# Antibody Fv variants against a Moorena DUF4351 domain-containing protein

Target, the DUF4351 domain-containing protein from Moorena: MEKGREWLLEVLRIRFEDVPRELVETINQIKEDSMLTMLHRQAITIASVEEFMVVVNQQLASGEQSSEESGT

Starting binder, numbered sequentially along each chain: VH: EVQLVQSGAEVKKPGESLKISCKGSGYDFTRYGIGWVRQMPGKGLEWMGDILPKFSLITYSEKFKVQVTISADKSISTAYLQWSSLKASDTAMYYCARNLSGFLLAFTSPFAYWGQGTLVTVSS VL: DIVMTQTPLSLSVTPGQPASISCRSSQSLLDRLGNNALHWYLQKPGQSPQLLIYKASNRDSGVPDRFSGSGSGTDFTLKISRVEAEDVGVYYCSQSQGTTRTFGQGTKVEIK

In silico complex, binder last:
Amino acid sequence: MEKGREWLLEVLRIRFEDVPRELVETINQIKEDSMLTMLHRQAITIASVEEFMVVVNQQLASGEQSSEESGT
Amino acid sequence: EVQLVQSGAEVKKPGESLKISCKGSGYDFTRYGIGWVRQMPGKGLEWMGDILPKFSLITYSEKFKVQVTISADKSISTAYLQWSSLKASDTAMYYCARNLSGFLLAFTSPFAYWGQGTLVTVSS
Amino acid sequence: DIVMTQTPLSLSVTPGQPASISCRSSQSLLDRLGNNALHWYLQKPGQSPQLLIYKASNRDSGVPDRFSGSGSGTDFTLKISRVEAEDVGVYYCSQSQGTTRTFGQGTKVEIK
């Protein structure tokens, strides 16, 4: 969702002032609504842009089929 | 120019410890992941694990996670692969490699730059 | 773990002729950004591996255009339009779709 990406970026800019360009470019490539929703929740509460970048990295590395997602 | 320079060949006995190194230069060491790849004599490539040095974020292959420790020292741009107790079956060539993409995409990107390899020989 | 299966495991080619290597994965290699996280490496005799193709079809910098990659999902192909003597070595496909990486068994390419 293009609006979901725009809102996520806006939250990050309001909270952190200095949003790395790599992070902006990566967010603009995310197409999964569920990932954007989770990242939006994190962006509201997370302590720093650096911690947010770790969350993004972990989400991108988790893969859709890489594990048996048994309800966790 | 991006370079990964590994420590020299090792000849060890079973039960000994070992720490081999991979020094990165020509780029911001903390922005890119480093992976370790094993190649047993005459065999194919096996991924052992990756480290993202900025946050010491490490992912191990399930096969290797209890056998080795991956670490890095950002102050000297060096990644490490370490055994507490070597076995003869650890005899292999070990490569380090840097991801193509920066931190956010490191784990999902290919290995674009490779070290020269460290030959480890473990024999009685 | 995602299993990567290469065929053939060995290939003997007359210089100037095409070569084709297949790589199949046990699961889809689409990552969370919608890219095929499938890469091709060449290990020439006595050398470290080198990246040839990333994300199924992108040539790495400096790789000759006689190398091309194609495929999506679970079925991928590396093609060499005209094999040259410097192309000998072992070709590996590799996946990086999730938190782990796996390599195929390798395809040894030799000149007849």

All structures here are computed models, and every binding outcome is predicted from them rather than measured.

## CDR-L1, CDR-L3 and CDR-H3

Introducing VL p.Gln27Ser is predicted to leave binding intact. Neither glutamine nor serine at this CDR-L1 position keeps a steady contact with the target. Elsewhere VH Leu57 gains a contact with target Val54, without evident benefit. The starting design is retained.

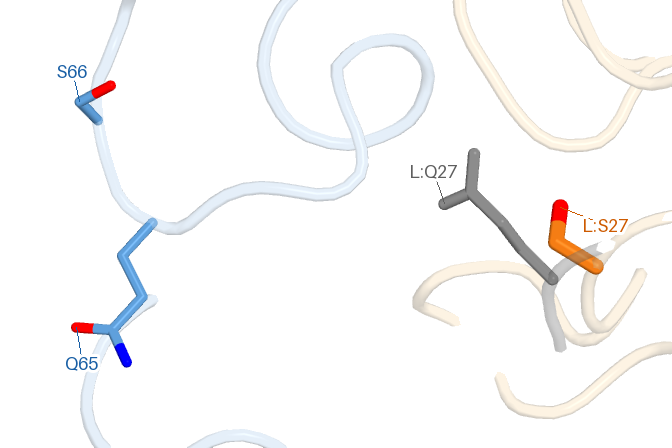
VL p.Gln27Ser with target Gln65 and Ser66, showing the old side chain in gray, the new one in orange and target residues in blue. Throughout, dashed lines are the polar contacts of just the one model drawn; the text counts only contacts that most of the models share.

For VL p.Gly98Asn, the prediction is that binding is flat. The CDR-L3 glycine only grazes target Ala61 and Gly63, and asparagine does the same. The added amide appears to be tolerated without finding a partner, and the change is not kept.

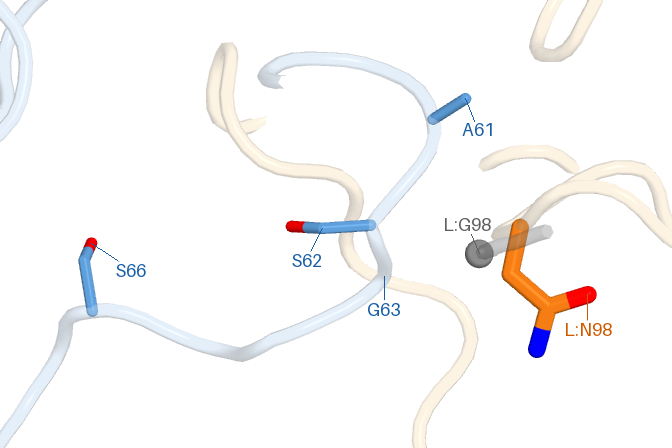
VL p.Gly98Asn with target Ala61, Ser62, Gly63 and Ser66.

VH p.Phe107Ala/VL p.Thr99Ala leaves the modeled hold on the target tighter than that of the starting design. VH Phe107 rests against target Asn57 and Ala61, whereas alanine reaches only Ala61. At VL position 99, both threonine and alanine touch target Ala61 and share a backbone-to-backbone hydrogen bond with it. Smaller side chains may let the loops settle more easily around this helix end, although neither change can be credited separately. Both are carried forward.

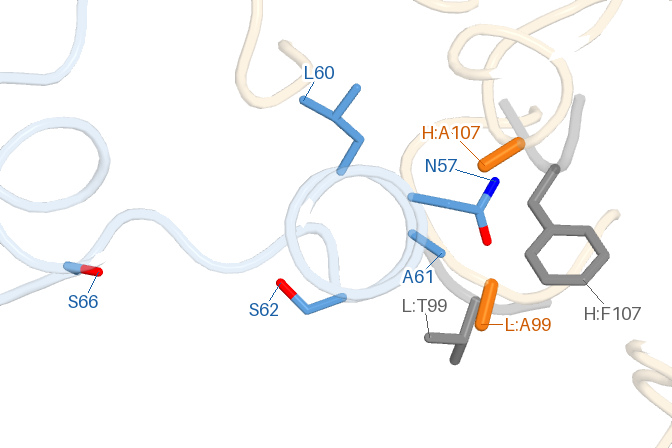
VH p.Phe107Ala/VL p.Thr99Ala with target Asn57, Leu60, Ala61, Ser62 and Ser66.

VH p.Leu105Lys is predicted to render the Fv a more potent binder. The leucine only brushes target Thr26 and Leu60, while lysine lies against Thr26 and hydrogen bonds to target Gln29. Lysine probably suits this partly polar patch because it offers a hydrocarbon stem for packing and an amino group at the tip. The change joins the two alanines in the best design so far.

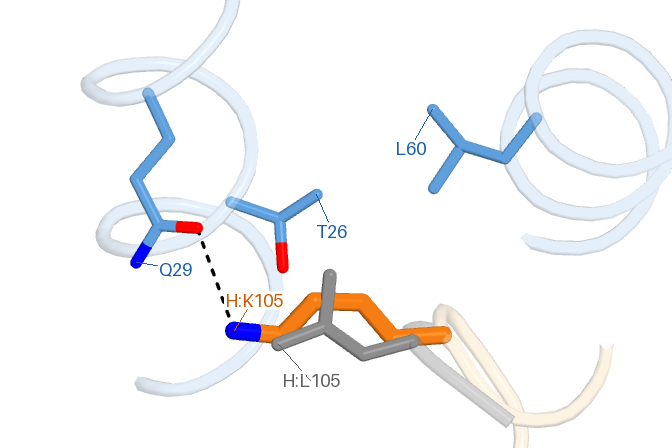
VH p.Leu105Lys with target Thr26, Gln29 and Leu60.

## Contacts across the VL and VH loops

The expected effect of VH p.Phe55Ile/VL p.Arg32Ser on affinity is strongly detrimental. In the best design so far, VH Phe55 covers target Glu50 and Val54. VL Arg32 forms a salt bridge with target Glu32, hydrogen bonds to Gln59, Ser62 and the Glu64 backbone, and lies against Met35 and the loop from Gly63 to Gln65. The mutant cannot be placed reliably on the target, so its contacts are unknown. Losing either the aromatic ring or the long, charged side chain could be responsible, and neither change is kept.

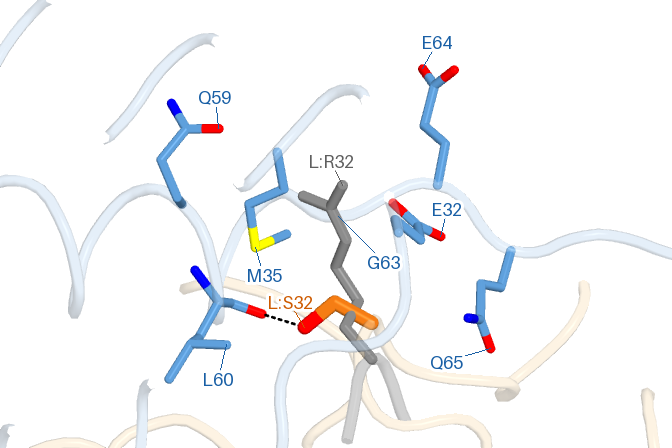
VL p.Arg32Ser with target Glu32, Met35, Gln59, Leu60 and Gly63 to Gln65.

Introducing VL p.Arg32Thr alone is predicted to lower binding sharply. Threonine retains only the contact with target Met35, giving up the salt bridge and the hydrogen bonds. A new contact between VL Ala99 and target Ala61 does not compensate. The site appears to need the reach, charge and hydrogen bond donors of arginine, which stays.

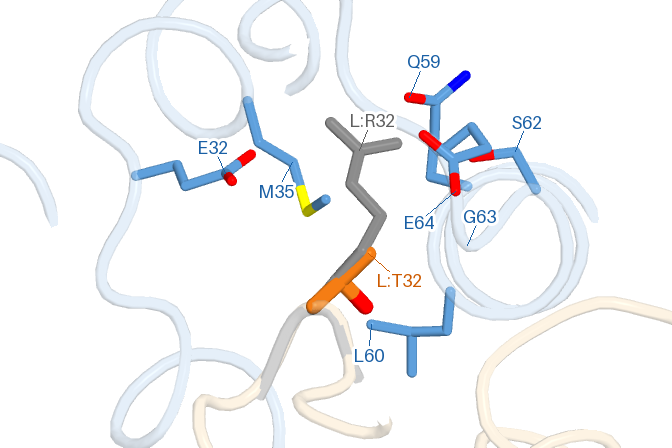
VL p.Arg32Thr with target residues including Glu32, Met35, Gln59 and Ser62.

For VH p.Arg31Ser, computed binding is essentially flat. This CDR-H1 arginine forms a salt bridge with target Glu22 in the starting design, but has no stable contact in the best design so far, and serine makes none either. Unlike VL Arg32, it seems dispensable in this setting. The change is not adopted.

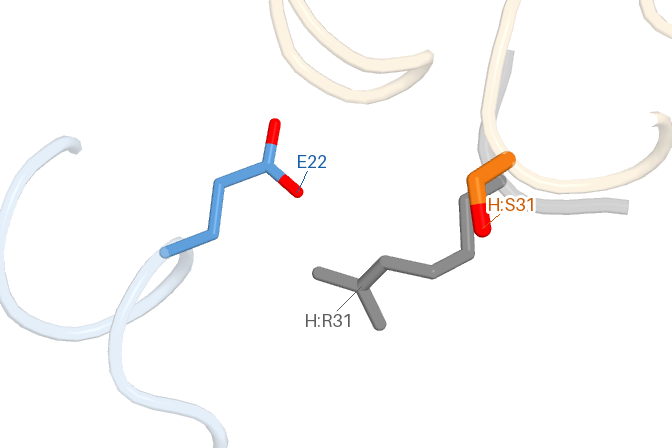
VH p.Arg31Ser with target Glu22.

VL p.Gln97Leu leaves the predicted hold looser than that of the best design so far. Glutamine touches target Gly63 and hydrogen bonds to its backbone. Leucine, whose side chain cannot form that bond, leans on target Glu64 instead, while VL Arg32 loses its packing and hydrogen bond with Glu64. A polar side chain probably suits the exposed backbone of this target loop better, and glutamine is retained.

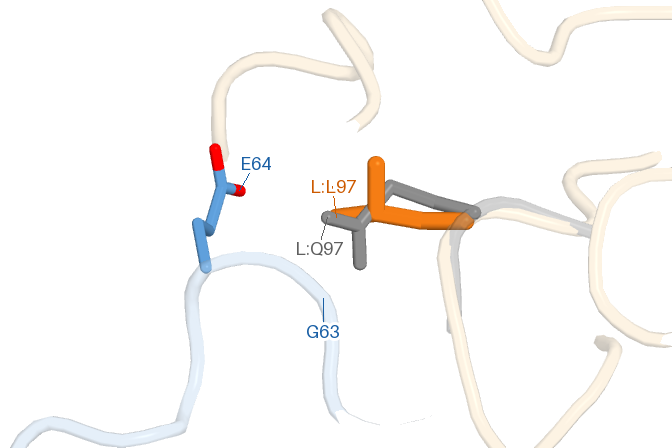
VL p.Gln97Leu with target Gly63 and Glu64.

VH p.Ala107Lys/VL p.Leu33Thr is expected to render the Fv far less potent at binding. Beforehand, VH Ala107 sits against target Ala61, and VL Leu33 against target Gln29, Ile30 and Leu60. No trustworthy arrangement of the complex emerges for the mutant. Lysine may bring a charge into an unsuitable space, or threonine may cover the largely hydrophobic patch poorly, but the two effects cannot be separated. Both changes are dropped.

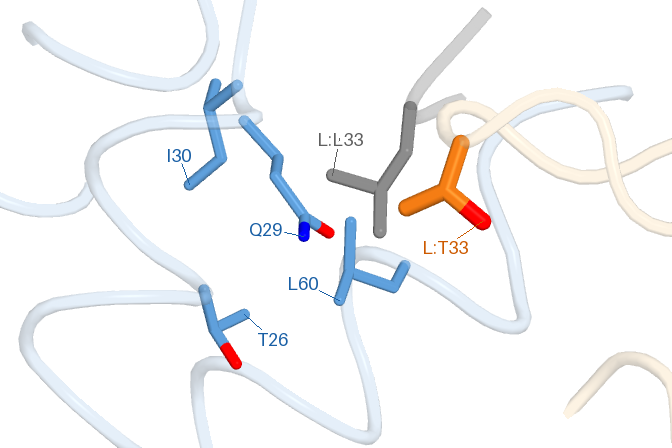
VL p.Leu33Thr with target Thr26, Gln29, Ile30 and Leu60.

The predicted effect of VH p.Leu52Gly on affinity is severely detrimental. This CDR-H2 leucine makes only glancing contact with target Asn57, yet the glycine mutant has no well-defined binding position. Direct contacts do not explain the result. Leucine may support the neighboring binding loops, where glycine would leave a gap and add flexibility. Leucine stays.

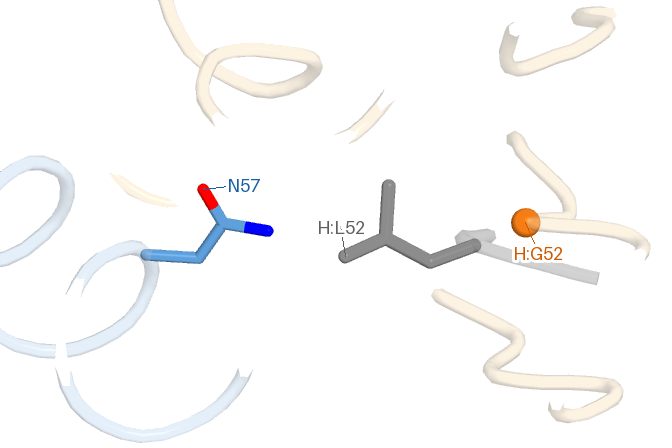
VH p.Leu52Gly with target Asn57.

Introducing VL p.Ala99Ile is expected to lower binding greatly. The backbone hydrogen bond with target Ala61 survives, but VL Arg32 loses its bond to the backbone of target Glu64. That difference seems small for so large a decline. A bulky, branched side chain may disturb the local fit, which would agree with the earlier gain in a mutant that replaces threonine here. Alanine is retained.

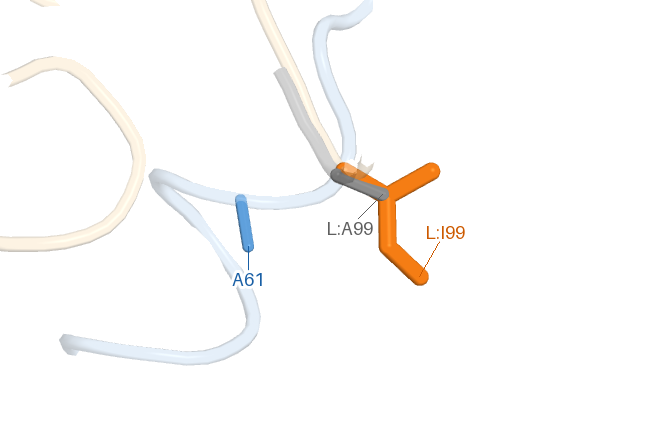
VL p.Ala99Ile with target Ala61.

## CDR-H3 against the target helices

For VH p.Phe103Trp, predicted binding is up. Phenylalanine contacts target Met53 and hydrogen bonds through its backbone to target Asn57. Tryptophan keeps both interactions and extends the packing to target Val54 and Asn57. Its larger ring system plausibly covers more of the helix face, enough to outweigh the loss of the bond between VH Lys105 and target Gln29. This mutant becomes the best design so far.

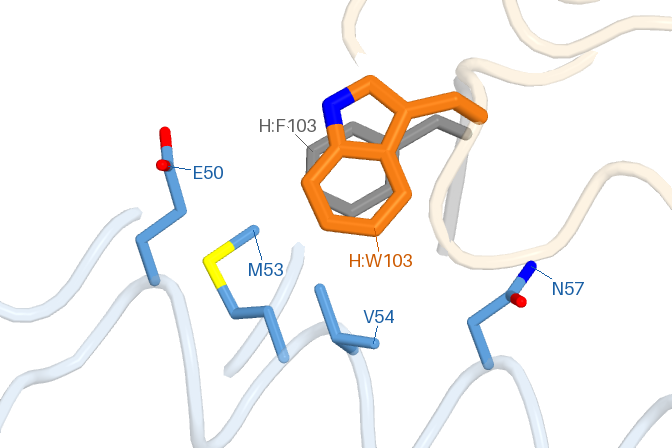
VH p.Phe103Trp with target Glu50, Met53, Val54 and Asn57.

VH p.Leu104Phe leaves the modeled hold much looser. Leucine nestles among target Glu22, Leu23, Thr26, Met53, Val56 and Asn57, and its backbone hydrogen bonds to Asn57. Phenylalanine keeps the other contacts but loses both interactions with Asn57. VH Trp103 also stops packing against that residue, and VH Phe55 parts from target Glu50. The ring is probably too large to seat properly between the helices, and leucine is kept.

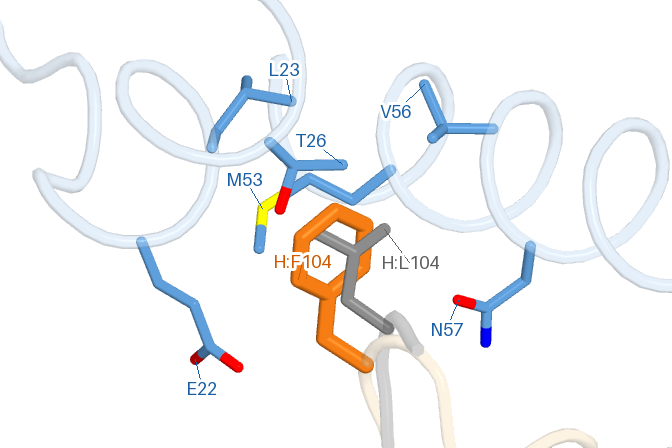
VH p.Leu104Phe with target Glu22, Leu23, Thr26, Met53, Val56 and Asn57.

VH p.Gly102Glu/VH p.Thr108Asp is predicted to render the Fv a much weaker binder. VH Gly102 only skims target Glu22, whereas glutamate lies against it, bonds to it through the backbone and forms a salt bridge with target Arg21. At VH position 108, aspartate loses threonine's faint contact with target Leu60. The binder also shifts: VH Lys54 trades its salt bridge with target Glu50 for one with Asp18, VH Phe55 moves from target Val54 to Val49, and VH Trp103 loses Val54. The new charge pairs apparently do not offset the disruption, though the pair of changes does not reveal which is at fault. Neither is kept.

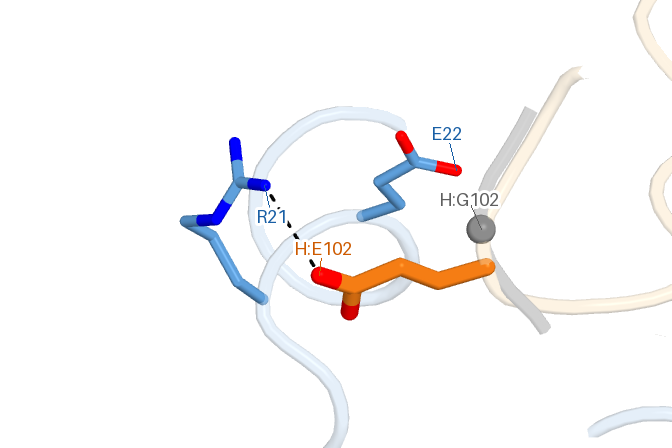
VH p.Gly102Glu with target Arg21 and Glu22, with the previous binder superimposed on the new pose.

The computed effect of VH p.Thr108Val on affinity is strongly detrimental. Only the marginal contact with target Leu60 disappears, which hardly explains the outcome. Valine has nearly the shape of threonine but lacks its hydroxyl, so that group may help organize CDR-H3. This sensitivity suggests that aspartate here could have contributed to the preceding result. Threonine stays.

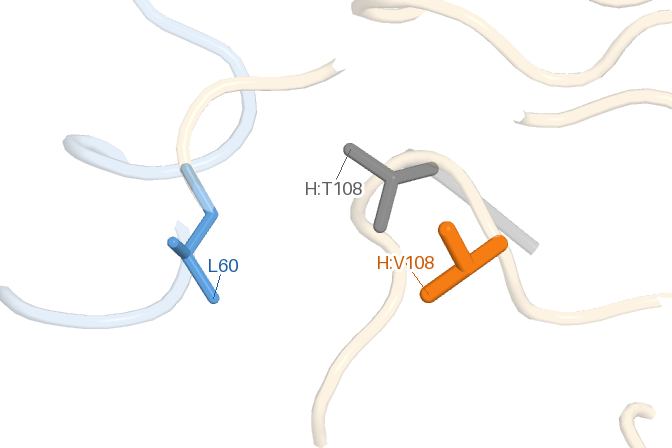
VH p.Thr108Val with target Leu60.

Introducing VH p.Trp103Tyr is predicted to lower binding. Tyrosine still meets target Met53 and Val54, but loses the packing and backbone hydrogen bond with Asn57. VH Lys54 also loses its salt bridge with target Glu50, and VH Leu104 its contact with target Thr26, while VL Arg32 gains one with target Leu60. Because phenylalanine supports the Asn57 bond, ring size alone is an unlikely explanation, and the hydroxyl may alter how the loop sits. Tryptophan is retained.

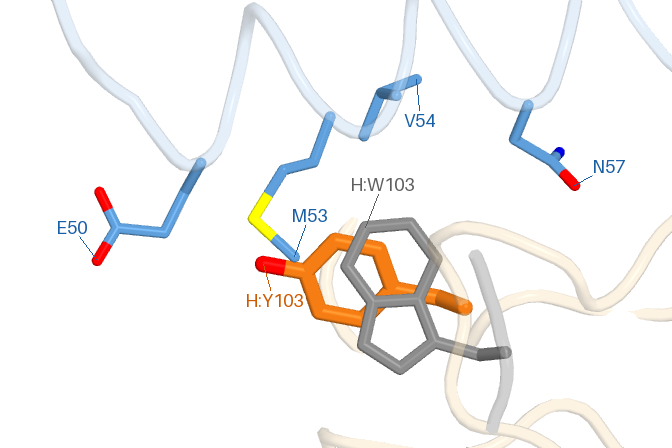
VH p.Trp103Tyr with target Glu50, Met53, Val54 and Asn57.

## The whole interface

The best design overall carries VH p.Phe103Trp/VH p.Leu105Lys/VH p.Phe107Ala/VL p.Thr99Ala and is predicted to bind far better than the starting design.

Its sequence: VH: EVQLVQSGAEVKKPGESLKISCKGSGYDFTRYGIGWVRQMPGKGLEWMGDILPKFSLITYSEKFKVQVTISADKSISTAYLQWSSLKASDTAMYYCARNLSGWLKAATSPFAYWGQGTLVTVSS VL: DIVMTQTPLSLSVTPGQPASISCRSSQSLLDRLGNNALHWYLQKPGQSPQLLIYKASNRDSGVPDRFSGSGSGTDFTLKISRVEAEDVGVYYCSQSQGATRTFGQGTKVEIK

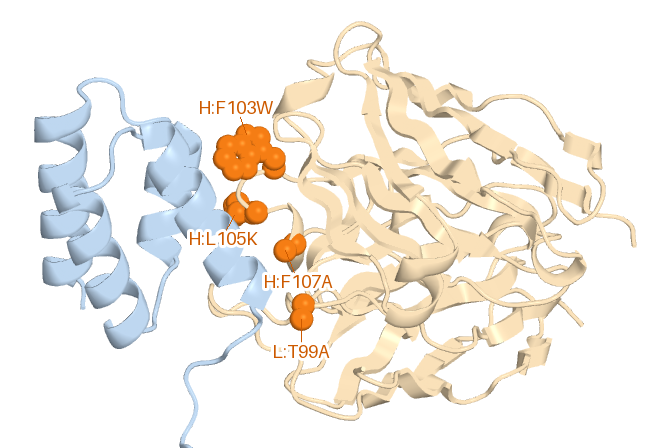
The whole final complex, with the target in pale blue, the binder in pale orange and side chains that differ from the start as orange spheres.

Against the target helices, the predictions favor a closely fitted CDR-H3. VH position 103 does best with tryptophan across target Met53, Val54 and Asn57, and VH position 104 with leucine between the helices, both making backbone hydrogen bonds to Asn57. Lysine is preferred to leucine at VH position 105, beside target Thr26 and Leu60. Nearby, VH Lys54 pairs with target Glu50 and VH Phe55 covers Glu50 and Val54, though neither is tested alone.

On the VL side, the predictions favor arginine at position 32, reaching target Glu32, Gln59 and Ser62, and polar glutamine at position 97 beside target Gly63. VL Leu33 supplies hydrophobic contact with target Ile30 and Leu60. Around target Ala61, the small pair VH Ala107 and VL Ala99 is favored.

The models argue against shortening VL Arg32, enlarging VH Leu104 or VL Ala99, placing tyrosine at VH position 103, and adding acidic residues together at VH positions 102 and 108. They also favor preserving VH Leu52 and VH Thr108, which appear to matter greatly despite scarcely touching the target.